Side-chain changes in a minibinder for ErfK/SrfK

The target is the putative L,D-transpeptidase ErfK/SrfK from Alphaproteobacteria.

Target sequence: MITRRHFLNTAAATAGLAATSVNAQGYLIPEQQLPRIVRIDRDYAPGEIHVEPGNFKLYFMFSPGMAMEYSVGIGRAGLYESGDFIIQVKKEWPSWTPTPEMIERDPGSYLQYEDGMEGGINNPLGARALYLFKGNRDTFLRIHGTNAPRTIGSAVSNGCVRLVNSHISDLYNRVPLNTRAVLH

Starting binder sequence: VEELTFKETVEMFKEKFGLDEDDLELVKKFLRPMFWDGDILVKPSEEAVEKVLEKTKSKAFKEFIKKHFK

Modelled complex:
Amino acid sequence: MITRRHFLNTAAATAGLAATSVNAQGYLIPEQQLPRIVRIDRDYAPGEIHVEPGNFKLYFMFSPGMAMEYSVGIGRAGLYESGDFIIQVKKEWPSWTPTPEMIERDPGSYLQYEDGMEGGINNPLGARALYLFKGNRDTFLRIHGTNAPRTIGSAVSNGCVRLVNSHISDLYNRVPLNTRAVLH
Amino acid sequence: VEELTFKETVEMFKEKFGLDEDDLELVKKFLRPMFWDGDILVKPSEEAVEKVLEKTKSKAFKEFIKKHFK
Repeated sequence: MITRRHFLNTAAATAGLAATSVNAQGYLIPEQQLPRIVRIDRDYAPGEIHVEPGNFKLYFMFSPGMAMEYSVGIGRAGLYESGDFIIQVKKEWPSWTPTPEMIERDPGSYLQYEDGMEGGINNPLGARALYLFKGNRDTFLRIHGTNAPRTIGSAVSNGCVRLVNSHISDLYNRVPLNTRAVLH
Repeated sequence: VEELTFKETVEMFKEKFGLDEDDLELVKKFLRPMFWDGDILVKPSEEAVEKVLEKTKSKAFKEFIKKHFK
């Protein structure tokens, strides 16, 4: 069966199969986890981000009843906190610093990064990060990419709210500074 | 939350922005890539965005595209 990856590959293919492409992380994203425009029955205000951890979804509201839906991974207990935040910092390929707790628990893995890990494909924050603030206080909660895309749709890994790198990149481009984000 | 087919999404845009037939063709070209792709991020082409901004008769649709897809 010729893959549907790109219409041109299917339409132009000879008897041989064109190489199927995968995302930049070598992982084929389940169709139900792809971003999509949805009709939504929540009373969420236009221009806001709403994270629903129980569904593993994030909604960016275009207008009343209409949103871009993204699939997310949720951090394990203590890494995700419900609340009402403002996005006041945005970073492409952000650097990452393990918490002091992470270093204490596993210095073999994290001590080398106590002064920060540069951004890159292996960085836990992935391709983009949106920084969640209350007032002028950085909460250290992030909506961000991931180096572990297989964890999308679960609540068992590090990070607050994780998206596939291409998905956070799309969200990042539509989200201006001072966007309200509600983590439910 | 309702998952929408391509046709249903086009109808949602028509309804929300009061689009005529010329604008519906712009919407279809804008939306088609978003319903085509498996493991690559689904988004409109830059060409489709620019055509909407240049040619749409709907001020509301133009502002929506400028705000969310530019």

All structures and binding changes described here are computed predictions, not laboratory measurements.

Step 1. The starting binder, our first template, receives two loop changes, Glu3 to Pro and Ile40 to Gly. Glu3 forms a salt bridge with target Arg36, while Ile40 grazes target Ser21. The sequence containing both is predicted to bind more tightly and becomes the template. Pro3 rests against Arg36, and Gly40 brushes target Leu34 and Pro35. The binder shifts, its Glu2 losing a backbone hydrogen bond to target Arg39 and its Leu41 leaving target His167 and Asp170. Proline stiffens a loop and glycine loosens one, but neither can be credited separately.

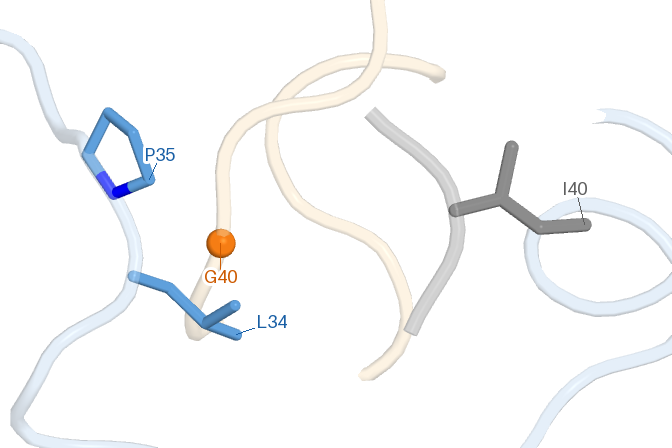
Ile40 to Gly near target Leu34 and Pro35, with the old side chain gray, the new residue orange and target residues blue. These views use one predicted model apiece and draw its polar contacts as dashes; a bond that most other predictions lack is treated as absent in the text.

Step 2. Met12 to Trp alters a first-helix residue lying against target Arg39 and Met66. When it enters the template, predicted binding is greatly weakened, so Met12 stays. The variant cannot be placed reliably on the target. A rigid double ring probably does not fit where flexible methionine does.

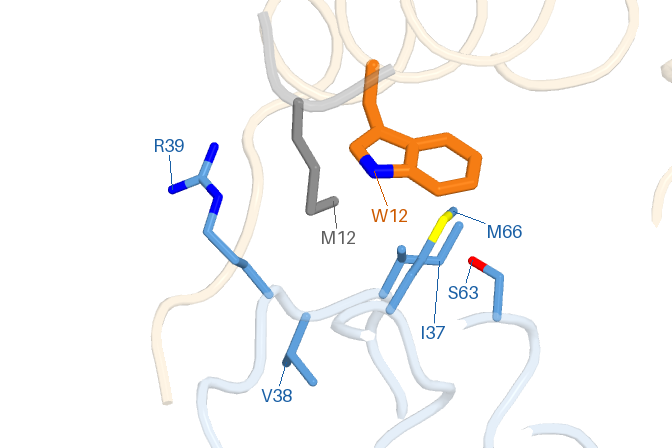
Met12 to Trp, with target Ile37, Val38, Arg39 and Met66.

Step 3. Pro3 to Glu is paired with Phe17 to Leu; Pro3 touches target Arg36, and Phe17, in the first helix, touches target Met66. From what the model says, the pair likely diminishes binding, and it is dropped. No dependable arrangement emerges, and the cost could lie in lost loop stiffness, the missing ring, or both.

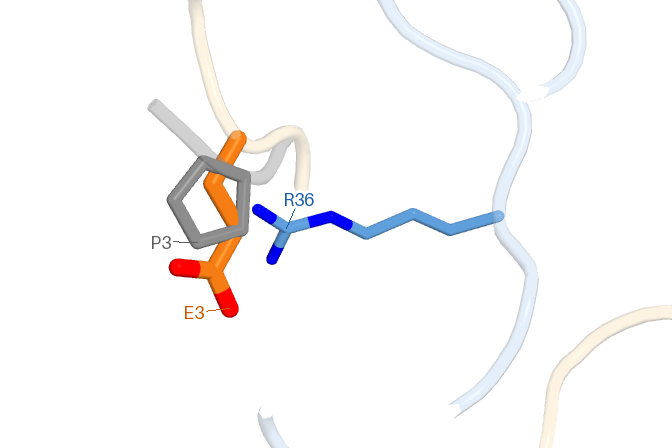
Pro3 to Glu beside target Arg36.

Step 4. His68 to Tyr falls in the fourth helix, where histidine meets target Phe60 and Phe62 and makes a backbone hydrogen bond to target Arg174. This sequence is predicted to bind more loosely and is set aside. Its contacts are uncertain, though the site may prefer histidine's smaller ring.

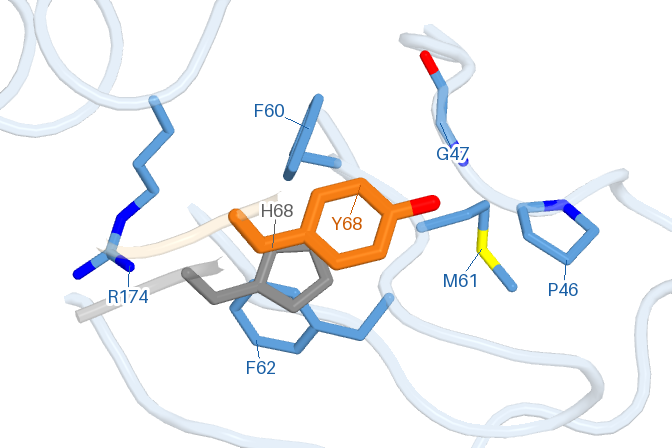
His68 to Tyr, with target Phe60, Phe62 and Arg174.

Step 5. Phe13 to Arg replaces a first-helix ring that sits on target Ile37 and Met66. With this change, modelled binding is much weaker, and Phe13 is retained. No convincing complex is predicted, plausibly because a charge is costly to bury against two nonpolar side chains.

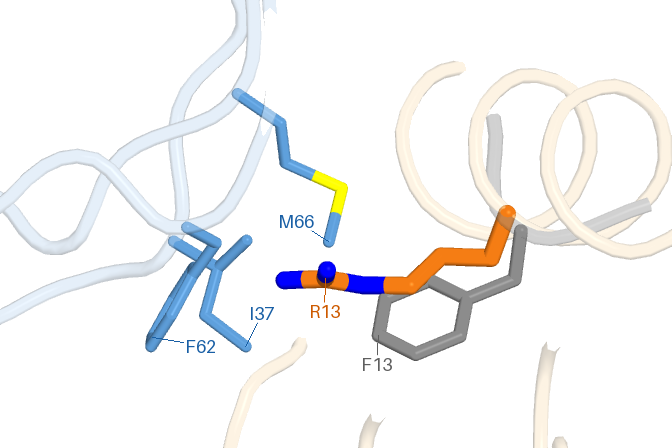
Phe13 to Arg, with target Ile37, Phe62 and Met66.

Step 6. Phe64 to Tyr and Phe69 to Trp come together in the fourth helix. Both original rings contact target Phe62, and Phe64 also reaches target Met66. The model suggests that the pair sharply diminishes binding, so the template stands. The binder's placement is unclear; added bulk or polarity may be responsible, at either position.

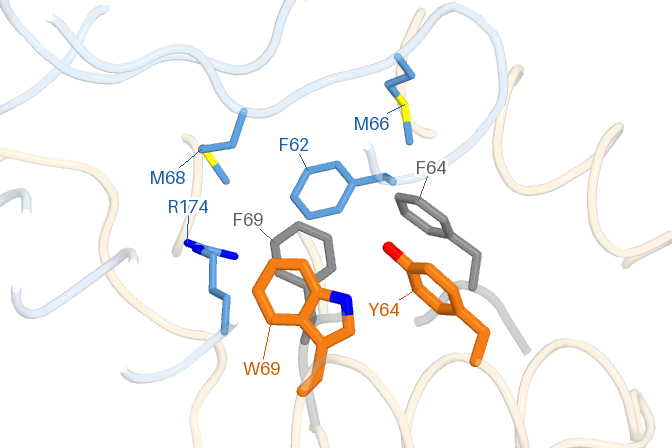
Phe64 to Tyr and Phe69 to Trp, with target Phe62, Met66, Met68 and Arg174.

Step 7. Leu41 to Thr changes a loop residue that now has no consistent target contact. The sequence containing it is predicted to bind more tightly and becomes the template. Thr41 settles against target Ser166, suggesting that a small polar side chain suits this polar spot better than leucine.

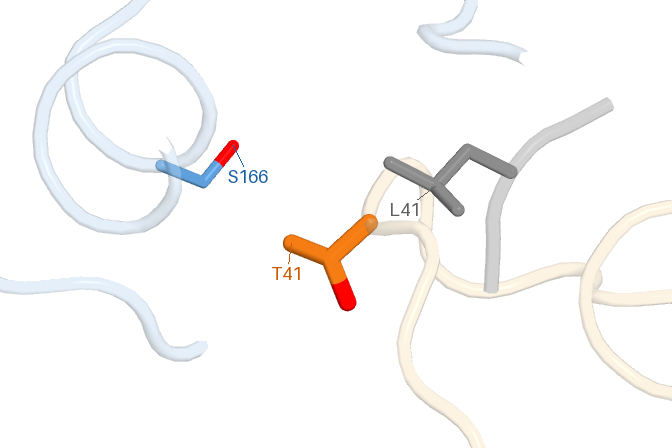
Leu41 to Thr beside target Ser166.

Step 8. Phe69 to Ile removes a ring now nestled against target Phe62, Met68 and Arg174. When it is introduced, predicted binding is greatly weakened, and the change is discarded. No trustworthy contacts can be read, but short, branched isoleucine probably lacks the ring's reach.

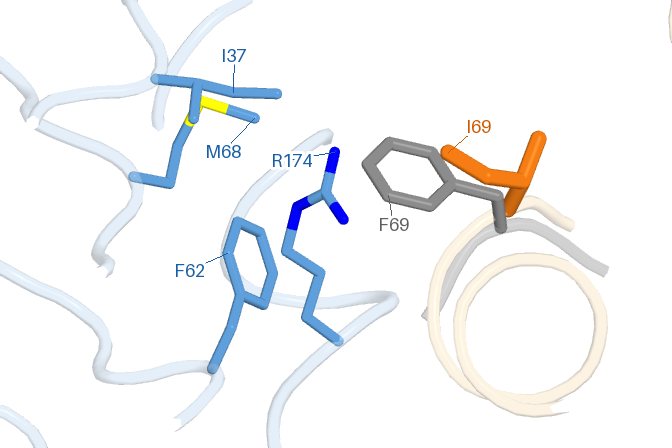
Phe69 to Ile, with target Phe62, Met68 and Arg174.

Step 9. Leu24 to Glu affects a second-helix position with no lasting target contact. From what the model says, it likely has little effect on binding, and the template keeps Leu24. Glutamate finds no partner either, consistent with a position outside the interface.

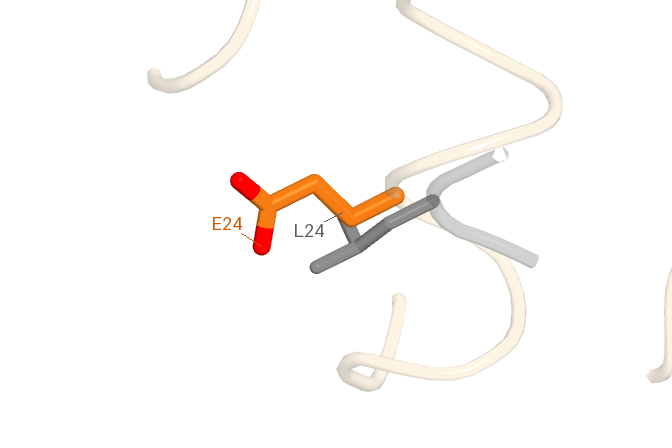
Leu24 to Glu, with no target residue near enough to draw.

Step 10. Lys7 to Glu reverses the charge of a first-helix residue that does not steadily touch the target. This sequence is predicted to bind more tightly and is carried forward. The binder shifts, yet Glu7 gains no regular partner, so direct contacts do not explain the improvement.

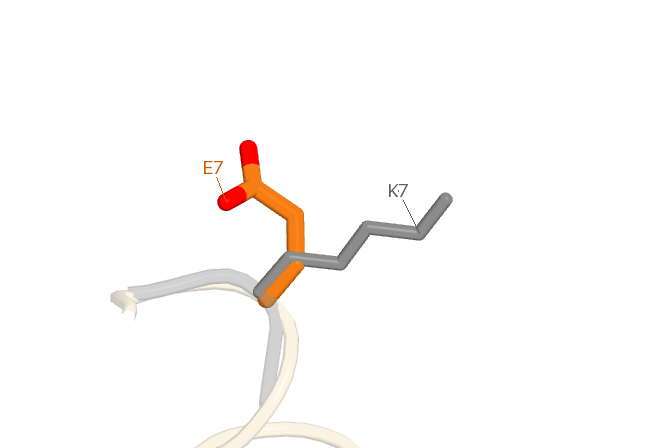
Lys7 to Glu, with no target residue close enough to show.

Step 11. Phe35 to Asp lies in the second helix, where Phe35 leans on target Arg4 and shares a backbone hydrogen bond with target Arg5. With aspartate introduced, computed binding is far weaker, so Phe35 stays. Asp35 holds neither contact. As the binder moves, its Trp36 meets target Leu34, but its Val42 leaves target Met68 and its Phe69 leaves target Arg174. The ring may help set the binder's orientation.

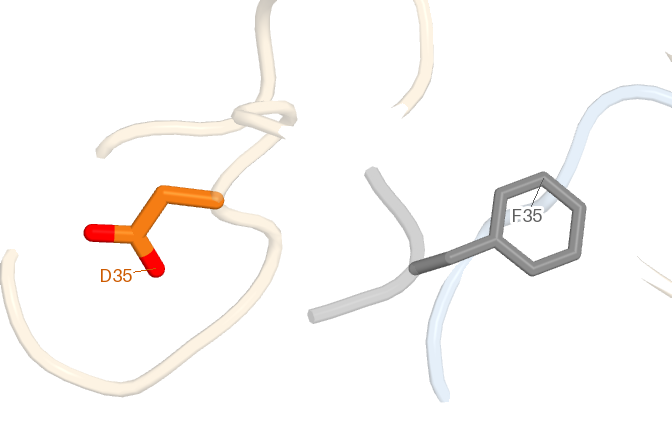
Phe35 to Asp, with no target residue within drawing range.

Step 12. Phe69 to Ile is tried on the template that now carries Glu7, with Phe69 still against target Phe62, Met68 and Arg174. The model indicates that it likely diminishes binding severely, and it is not kept. Ile69 only grazes Arg174, supporting the idea that reach matters. In the shifted complex, binder Thr9 and Phe17 gain contacts, while binder Met12 loses target Val38 and binder Val42 loses target Pro35 and Met68.

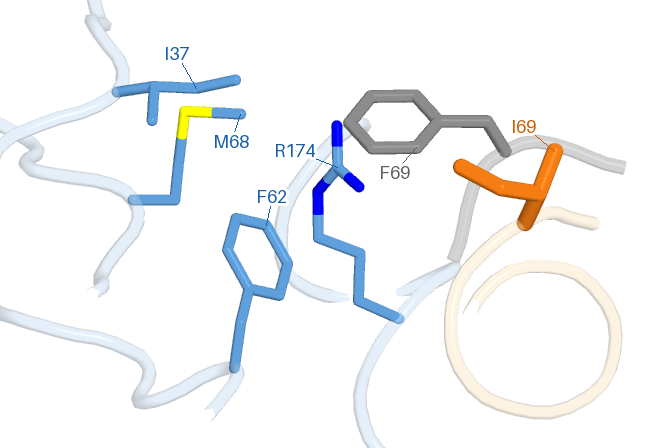
Phe69 to Ile, with target Ile37, Phe62, Met68 and Arg174.

Step 13. Met12 to Gln changes a side chain now touching target Val38, Arg39 and Met66. The sequence containing it is predicted to bind far more loosely and is dropped. Its position on the target is unresolved. Since glutamine is similar in length but polar, and tryptophan also fares badly, the site seems to need both slenderness and nonpolar character.

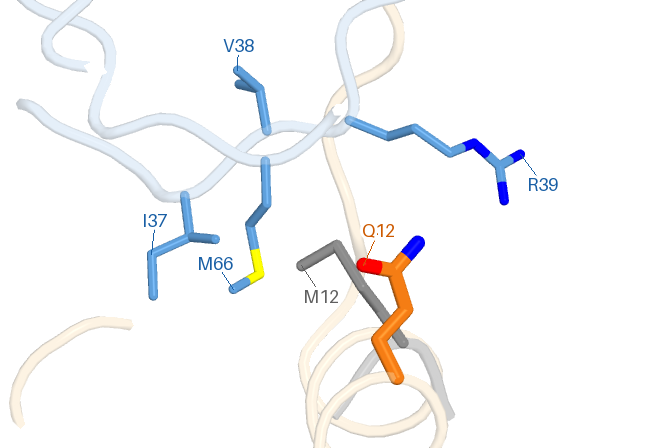
Met12 to Gln, with target Val38, Arg39 and Met66.

Step 14. Glu15 to Leu replaces a first-helix acid in faint contact with target Arg39. When it enters the template, predicted binding is greatly weakened, so Glu15 remains. No reliable complex emerges. Opposite charges attract without close packing, so glutamate may contribute more than its light touch suggests.

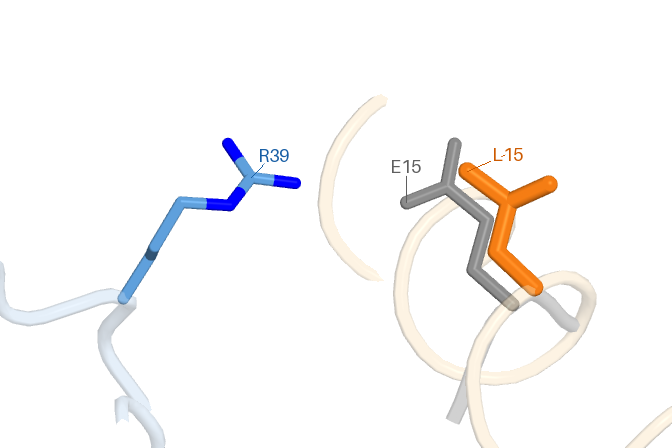
Glu15 to Leu beside target Arg39.

Step 15. Phe69 to Tyr adds a hydroxyl to the ring that contacts target Phe62, Met68 and Arg174. From what the model says, it likely enhances binding greatly, and this variant becomes the template. Tyr69 gives up Phe62 and Met68 but lies against Arg174 and hydrogen-bonds to it. The binder shifts: its Phe17 gains target Met66 and its Asp39 gains target Leu34 and Pro35, while its Val1 and Val42 lose some packing. Tyrosine probably succeeds by combining the ring's reach with a polar partner for arginine.

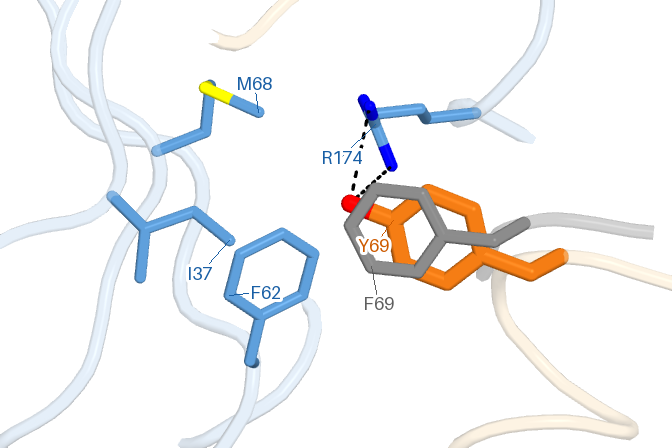
Phe69 to Tyr, with target Phe62, Met68 and Arg174.

Step 16. His68 to Phe swaps the ring resting on target Phe60 and Phe62. This sequence is predicted to bind far more loosely, and His68 is retained. Phe68 touches the same residues, so the contacts do not explain the loss. Taken with the tyrosine variant here, it suggests that histidine's size or ring nitrogens matter.

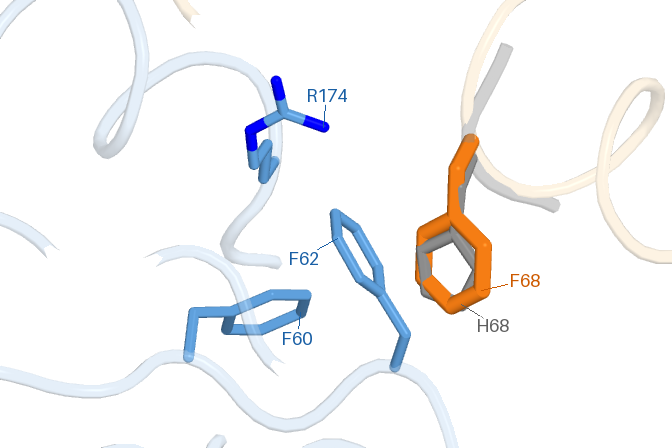
His68 to Phe, with target Phe60, Phe62 and Arg174.

Step 17. Phe13 to Tyr adds a hydroxyl to the ring lying on target Ile37 and Met66. When it is introduced, modelled binding is greatly weakened, and the template stands. The variant has no well-defined placement. As with arginine here, a polar group probably lacks a partner on this nonpolar patch.

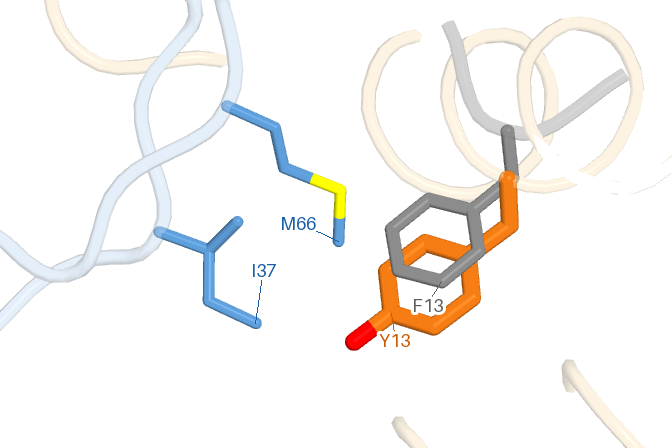
Phe13 to Tyr, with target Ile37 and Met66.

The best design overall comes from step 15 and carries Glu3 to Pro, Lys7 to Glu, Ile40 to Gly, Leu41 to Thr and Phe69 to Tyr. It is predicted to bind far better than the start, with a confidently modelled interface.

Final binder sequence: VEPLTFEETVEMFKEKFGLDEDDLELVKKFLRPMFWDGDGTVKPSEEAVEKVLEKTKSKAFKEFIKKHYK

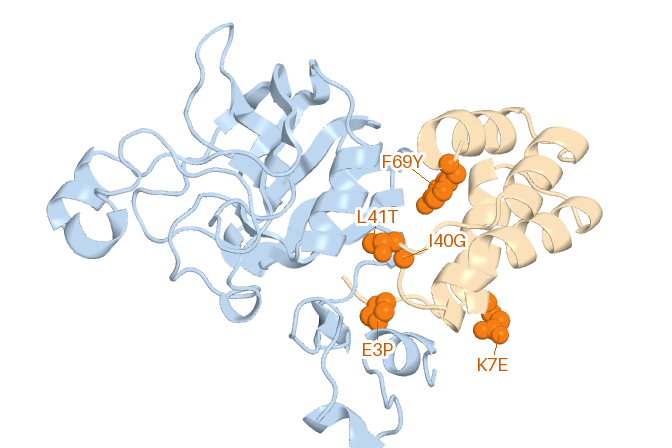
The whole final complex, with the target pale blue, the binder pale orange and side chains that differ from the start as orange spheres.

The predictions favor a nonpolar center over target Ile37, Val38, Phe62 and Met66, supplied by the binder's flexible Met12 and its Phe13, Phe17 and Phe64 rings, although the last two are never changed alone. Around it they favor specific partners: binder His68 against target Phe60 and Phe62, binder Tyr69 hydrogen-bonded to target Arg174, and binder Glu15, which ends in a salt bridge with target Arg39.

In the binder's loops, the favored design has Pro3 on target Arg36, Gly40 sharing a backbone hydrogen bond with target Pro35, and small, polar Thr41, finally against target Pro35 and Asp170. Binder Glu7 and Phe35 are also preferred, though neither is part of the final interface.

On the binder, the predictions argue against bulk or polarity at position 12, polar groups at 13, losing the acid at 15, aspartate at 35, larger rings at 68 and a short, branched side chain at 69. They favor an added hydroxyl where the target offers it a partner, as Arg174 does, and disfavor one on the nonpolar center.